Tuning a minibinder against pyruvate ferredoxin/flavodoxin oxidoreductase

The target is pyruvate ferredoxin/flavodoxin oxidoreductase from Dethiosulfovibrio, possibly a single domain of it.

Target sequence: MQIVIVGVGGQGILFSSKVLGEIALRRGEKVIGSEVHGMSQRGGSVISHFKSGDHFGPLVQSGDADVLLAFDTDEAIGNVSFLRSGGTLIVNCDDPARFETGTMGEYLRDKDIKVLSVDGYGILREKMGGRFLFLNVMILGALVASDSSGISMEDMASAVMDLSPERFRDDNIKALKLGFKR

Starting binder: MRRADGFAYAAELVLQDEDGNVIERPRSEARDLEEAVAGLARLLRRLSPEERERLRKVSIRPLKNVYVLEPEQ

The predicted pose of the binder on its target:
């Protein structure tokens, strides 16, 4: 399994890769991964590379990702080239037309990429008091719902529960369930 | 979790279409800057004439939080 996670600093990208890594280790799979940071002034781009199974090197090659997990819409747009044909984009986005129209929409359809847009900030505002800290786990819930990773809800919830700091555990499980439902 | 030894950099090309969409990001991992420069040269050499016309950025970036994790045996 090859997953690329994109966003900006502070969006919990490292925790997300740790959760995915723990699940893979529990399955008896090797894991290799890394992060590449942009040169933006503040809260710059972060690209996390995650590989589970029989893979070599800490970078996901262009066109090799099974899944692109995007915590930020603009970061998704700049990184769709990681996705293989038939891959899945899961993106925090309140405007699905960004991925359905224009040359972006043509590109994604041409590569048979499935897109799952989740209005993560809208849901967090409505259901979790606007606490955007929980966006990353919500997107992991959407990953389970997409059935693109082969990760069950039971395995995801167990890893999130075990890795969450005690003060965030209940909220992370709530966010996970909200992401799954959407 | 065990850290991956030795890998510290990514050499990267960015290819864009006429609308500015990134269509490909050829990459090579490296242990140091000298190896990253060699990897970059290798990536450039492999570009087709069409791909060369789409090339917009050439970079070397540091890798962070590099991991190699193995299940307990």
């Amino acid at each position: 399994m090859q997953i690329v996670i994109v966003g900006v600093g502070g969006q919990g990208i490292l925790f997300s890769s740790k959760v995915l890594g723990e699940i893979a280790l529990r399955r008896g799979e090797k894991v290799i991964g890394s992060e590449v940071h942009g040169m933006s002034q503040r809260g710059g781009s972060v690209i996390s590379h995650f590989k589970s199974g029989d893979h070599f090197g800490p970078l996901v090659q262009s066109g090799d990702a099974d899944v692109l997990l995007a915590f930020d819409t603009d970061e998704a747009i700049g990184n769709v080239s990681f996705l293989r044909s038939g891959g899945t984009l899961i993106v925090n986005c309140d405007d699905p037309a960004r991925f359905e129209t224009g040359t972006m929409g043509e590109y994604l359809r041409d590569k048979d990429i499935k897109v799952l847009s989740v209005d993560g900030y809208g849901i967090l505002r409505e259901k979790m008091g606007g606490r955007f800290l929980f966006l990353n786990v919500m997107i992991l819930g959407a990953l389970v719902a997409s059935d693109s990773s082969g990760i069950s809800m039971e395995d995801m919830a167990s890893a999130v529960m075990d890795l969450s700091p005690e003060r965030f555990r209940d909220d992370n499980i709530k966010a996970l369930k909200l992401g799954f439902k959407r | 979790m065990r850290r991956a030894d030795g890998f510290a950099y990514a050499a990267e090309l960015v290819l864009q279409d006429e609308d500015g969409n990134v269509i490909e990001r050829p990459r090579s991992e490296a242990r140091d800057l000298e190896e990253a420069v060699a990897g970059l040269a290798r990536l450039l050499r492999r570009l087709s004439p069409e791909e060369r016309e789409r090339l917009r950025k050439v970079s070397i970036r540091p890798l962070k939080n590099v991991y190699v994790l193995e299940p307990e045996q």

All the structures and binding effects described here come from computation rather than experiment.

The first candidate swaps binder Val66 to Ile, in a loop that rests against the target's Ser34 and Pro58. Predicted affinity falls. The complex can no longer be modelled with confidence, so the new contacts are unknown, but the spot may be too tight for an extra carbon. The starting binder remains the working design.

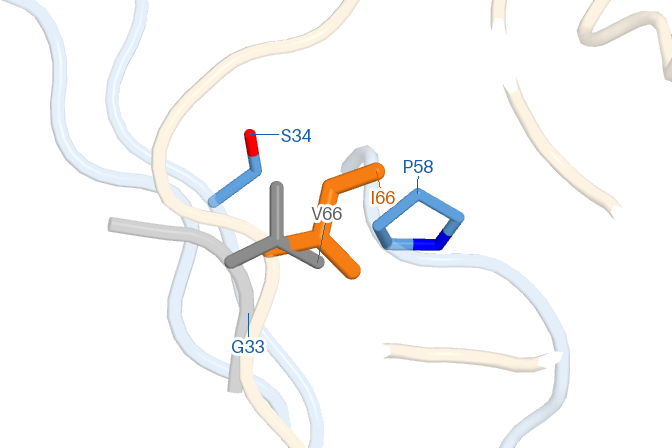
Val66 to Ile beside target Gly33, Ser34 and Pro58, with the old side chain gray, the new one orange and target residues blue. Throughout, dashed lines are the polar contacts of just the one model drawn; the text follows the consensus of the predictions, so the two can differ.

Binder Glu29 lies in the second strand, across the target's Gly57, Pro58 and Leu59. Swapping Glu29 to Pro is predicted to be tolerated, with no advantage, and is not kept. Proline still meets Pro58 and Leu59, while binder Phe7 loses target Phe56 and binder Leu63 loses target Leu59. Nonpolar contact, more than charge, seems to be what this position supplies.

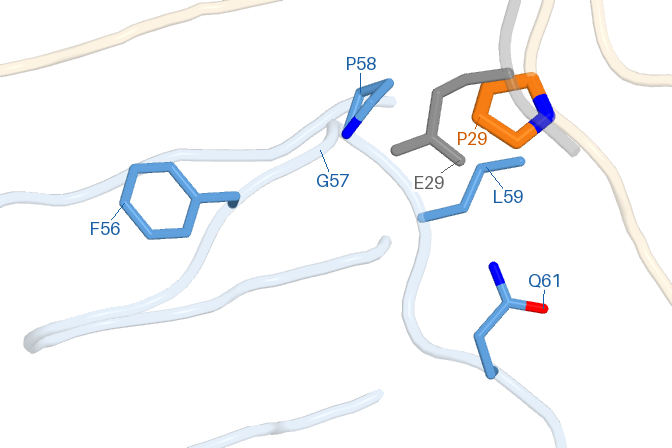
Glu29 to Pro, with target Phe56, Gly57, Pro58, Leu59 and Gln61.

Next comes Glu24 to Tyr, at a binder loop position that only grazes target Ser62 and Ser81. By the score, the candidate is level with the working design. Its placement is too uncertain to say what the ring touches, and glutamate stays.

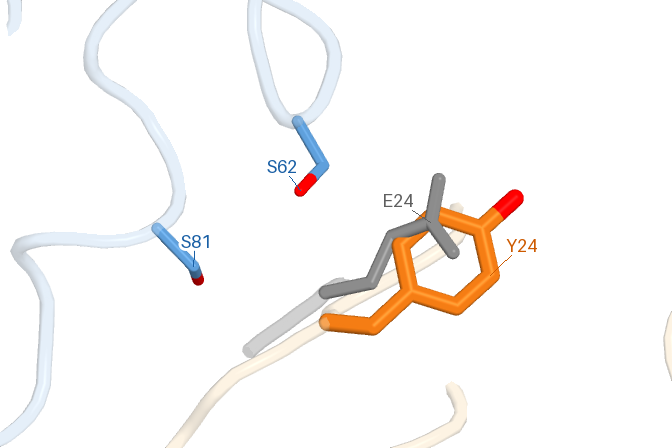
Glu24 to Tyr near target Ser62 and Ser81.

The binder's loop residue Asn65 leans on target Glu35 and hydrogen-bonds to it. With Asn65 to Asp, the modelled interface deteriorates, and the swap is dropped. No reliable arrangement emerges, but the chemistry suggests a cause: an amide that can donate a hydrogen bond becomes a negative charge beside another negative charge.

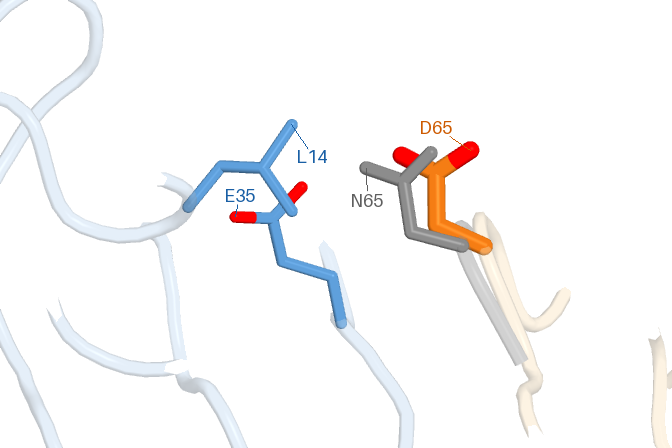
Asn65 to Asp, with target Leu14 and Glu35.

Binder Val22, also in a loop, brushes the target's Gly78, Val80 and Ser81. Val22 to His leaves predicted affinity about where it was. Histidine reaches target Tyr107, and binder Ile23 gains contact with target Gly78 and a backbone hydrogen bond to Ser81. These additions bring no net benefit, so valine remains.

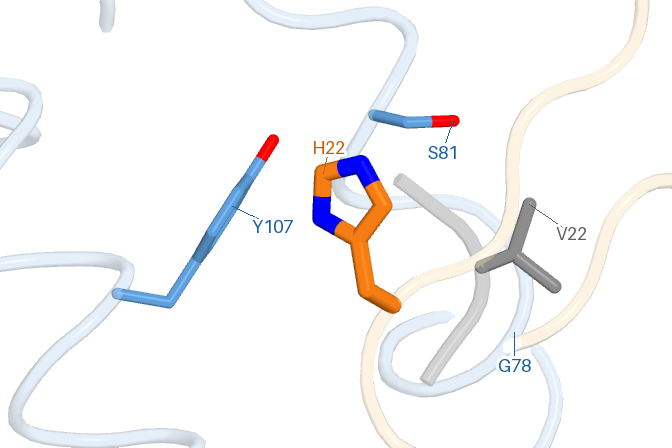
Val22 to His among target Gly78, Ser81 and Tyr107.

A smaller replacement at the same site, Val22 to Ser, is predicted to be neutral and is set aside. Serine only skims target Ile77 and Gly78. Binder Asp17 and Glu18 pick up target Thr103, while binder Arg25 loses its hold on target Ser62 and Phe82. The loop appears able to trade contacts at little cost.

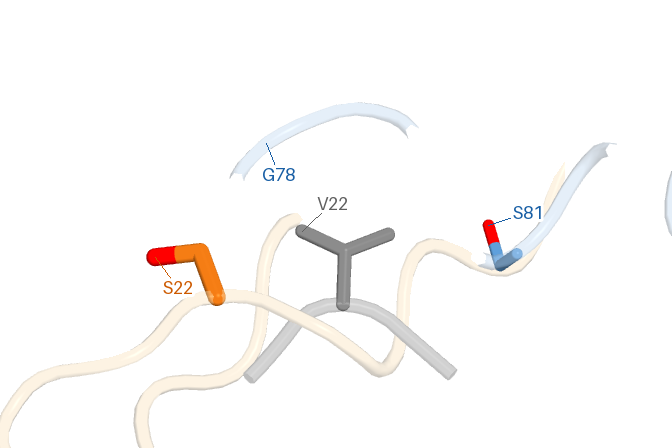
Val22 to Ser near target Gly78 and Ser81.

Back over the target's Gly57 to Leu59 stretch, the swap is binder Glu29 to Met. It is expected to reduce affinity and is discarded. Without a dependable model of the complex, the cause is unclear. Lost charge alone is an unlikely explanation, since proline is tolerated; perhaps a long, flexible, nonpolar chain fits poorly here.

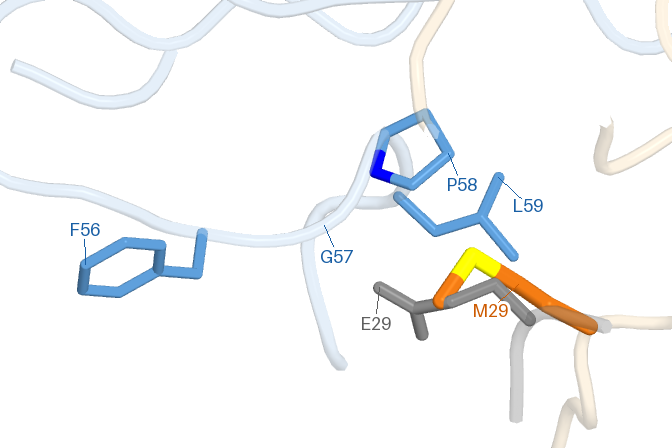
Glu29 to Met, with target Phe56, Gly57, Pro58 and Leu59.

Binder Leu63 makes a hydrophobic contact from its loop to target Leu59. The candidate carrying Leu63 to Tyr is inferior by the score, so leucine stays. Its binding geometry is uncertain, though a rigid, larger ring could plausibly crowd a space that accommodates leucine.

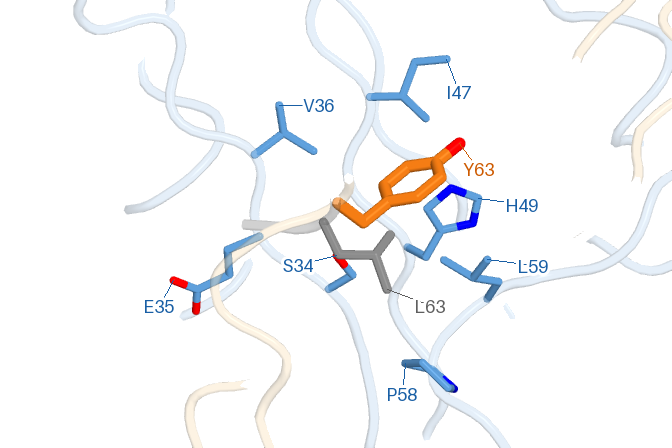
Leu63 to Tyr, with target residues including Val36, Ile47, His49 and Leu59.

In the binder's second strand, Arg27 hydrogen-bonds to target His49 and lies against Leu59 and Phe82. When the swap is Arg27 to Ala, the modelled interface improves, and this becomes the working design. Alanine gives up those contacts, but its backbone bonds to target Gln61. Binder Phe7 gains target Gly57 and binder Tyr67 gains Ser34, while binder Asn21 releases target Thr103 and binder Lys64 releases Glu35 and His37. Removing a bulky charge from partly hydrophobic surroundings probably lets the strand settle more comfortably.

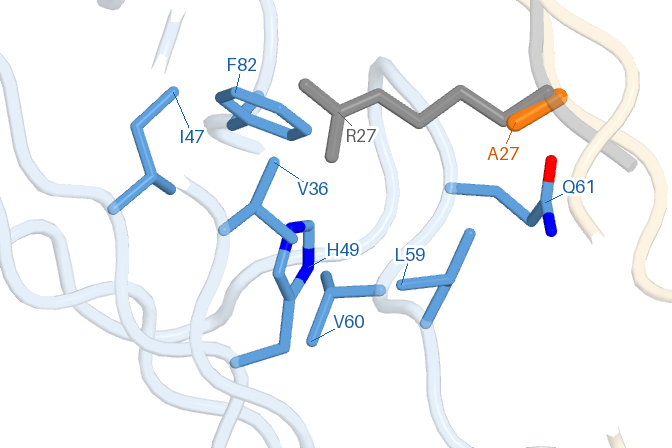
Arg27 to Ala, with target residues including His49, Leu59, Gln61 and Phe82.

Nearby, binder loop residue Arg25 hydrogen-bonds to target Asn79 and the Gly78 backbone, rests on Phe82, and bonds through its own backbone to Ser62. Arg25 to Ala produces no real change in predicted affinity and is not adopted. Of those contacts only the backbone bond survives, while binder Asp19 and Asn21 bond to target Thr103. Either these compensate, or the arginine contributes less than its contacts suggest.

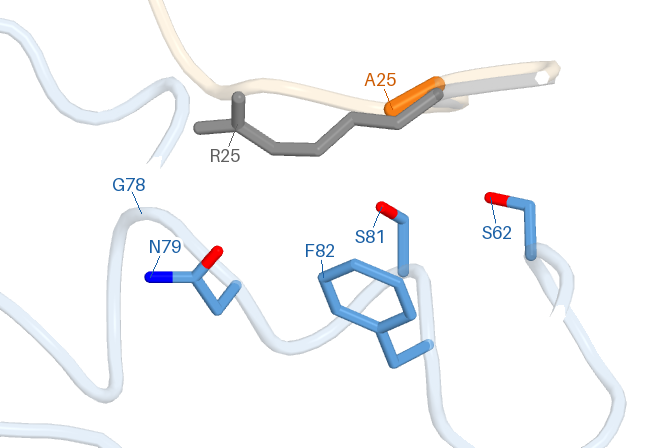
Arg25 to Ala, with target Ser62, Gly78, Asn79, Ser81 and Phe82.

In the working design, binder Glu29 still covers target Gly57 to Leu59 and also bonds to the Leu59 backbone. Glu29 to Val is predicted to be tolerated, without earning a place. Like proline, valine keeps Pro58 and Leu59, suggesting that a compact nonpolar group suffices. Binder contacts with target Thr103 and Glu35 return, while those from Phe7 to target Phe56 and Gly57 and from Ala27 to Gln61 disappear.

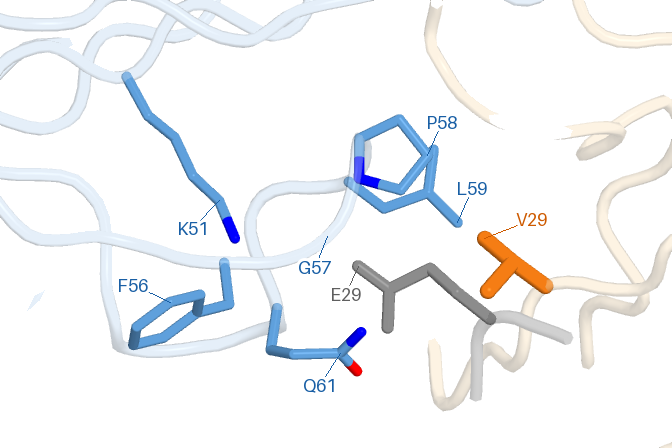
Glu29 to Val, with target residues including Gly57, Pro58 and Leu59.

Binder Arg61, in the third strand, sits against target Val36. With Arg61 to Leu, predicted affinity rises sharply, and the swap joins Ala27 in the working design. Leucine meets the same valine, probably a much better match for a hydrocarbon side chain than for a charged one that prefers water. Binder Ala10 now touches target Leu59, Asn21 regains Thr103, and Lys64 restores its backbone bond with Glu35, although the Phe7 contact with Gly57 and the Tyr67 contact with Ser34 go.

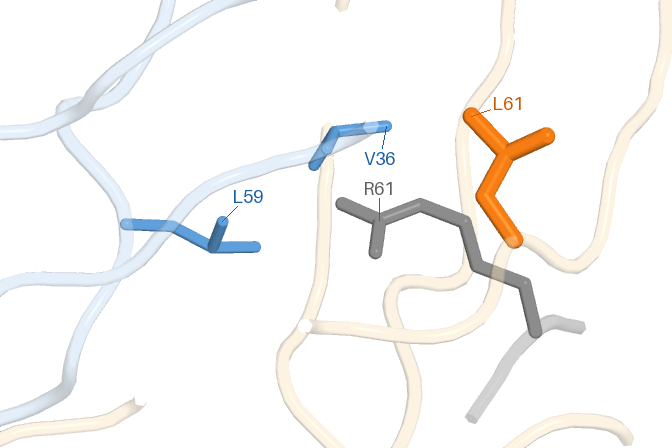
Arg61 to Leu beside target Val36 and Leu59.

On the binder's fourth strand, Leu69 contacts target Leu25 and Val31 and pairs backbone to backbone with Val31. Leu69 to Gln leaves the modelled interface essentially as good as before, and leucine is retained. Glutamine preserves all these contacts, so the strand pairing may matter more than a strictly hydrophobic side chain.

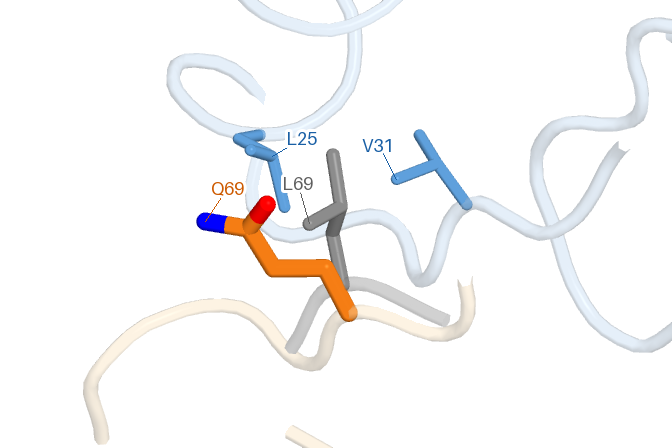
Leu69 to Gln against target Leu25 and Val31.

The ring of binder Phe7 reaches from a loop to target Phe56 and Pro58. Phe7 to Glu is predicted to be damaging and is not carried forward. Glutamate finds no lasting partner, presumably because a carboxylate cannot replace ring-against-ring packing. Binder Ala27 also loses target Gln61 and binder Glu29 loses Gly57, and new contacts elsewhere with target Thr103, Gly78 and Leu59 do not make up the deficit.

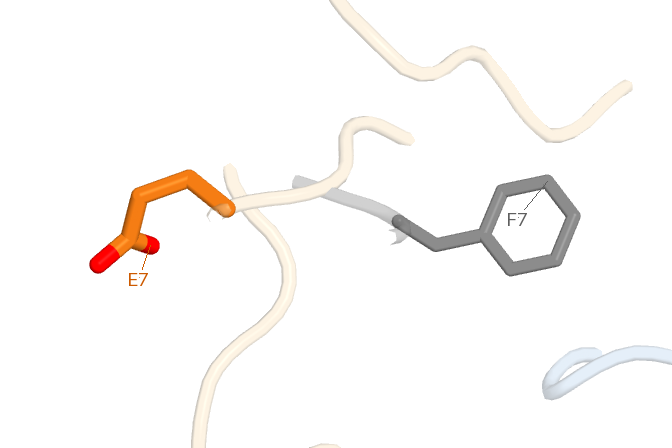
Phe7 to Glu, with the old binder laid onto the new pose and no target residue near enough to draw.

Binder loop residue Asn21 hydrogen-bonds to target Thr103. Asn21 to Leu is expected to enhance affinity and enters the working design. Leucine lies against target Tyr107, while binder Asp19 takes over bonding to Thr103. The loop probably benefits from adding a hydrophobic contact while keeping a polar link.

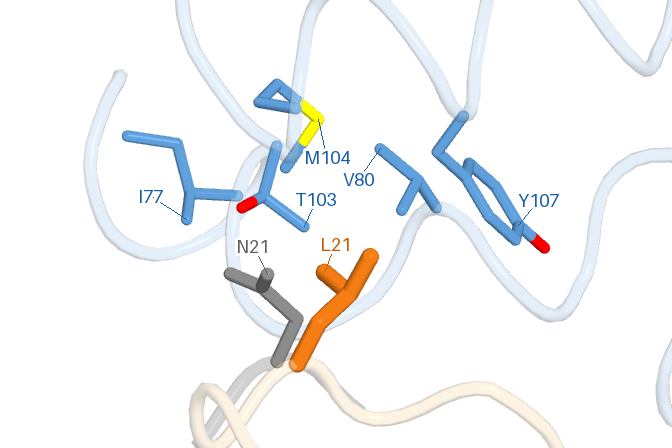
Asn21 to Leu among target Ile77, Val80, Thr103, Met104 and Tyr107.

The best design overall combines Arg27 to Ala, Arg61 to Leu and Asn21 to Leu. It is far superior to the start by the score, and its interface is predicted with confidence.

Final binder: MRRADGFAYAAELVLQDEDGLVIERPASEARDLEEAVAGLARLLRRLSPEERERLRKVSILPLKNVYVLEPEQ

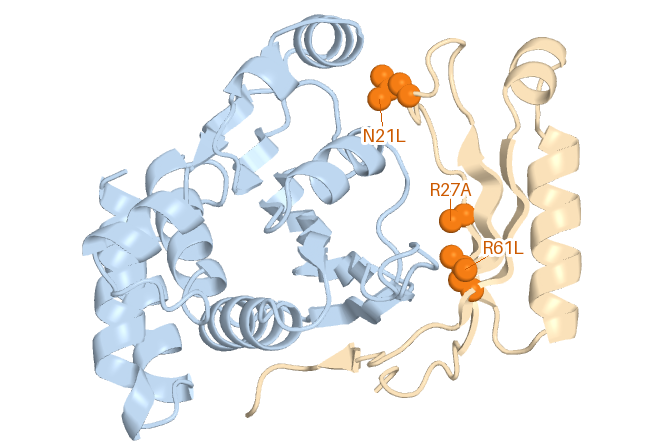
The whole final complex, with the target pale blue, the binder pale orange and the changed side chains as orange spheres.

Against this target, the predictions favor uncharged side chains matched in size to hydrophobic patches: leucine at binder position 61 for target Val36, leucine at 21 for Tyr107, phenylalanine at 7 for Phe56 and Pro58, and a small alanine at 27, whose backbone bonds to Gln61. The modelled interface also rests on backbone pairing from binder Lys64, Tyr67 and Leu69 to target Glu35, Gly33 and Val31, with binder Asn65 as a neutral partner for Glu35. Binder positions 22, 25 and 69 accept the alternatives tried, as does 24, with less certainty, while 29 accommodates glutamate, proline or valine. The predictions disfavor arginine at 27 and 61, acids at 7 and 65, methionine at 29, and the bulkier tyrosine at 63 and isoleucine at 66.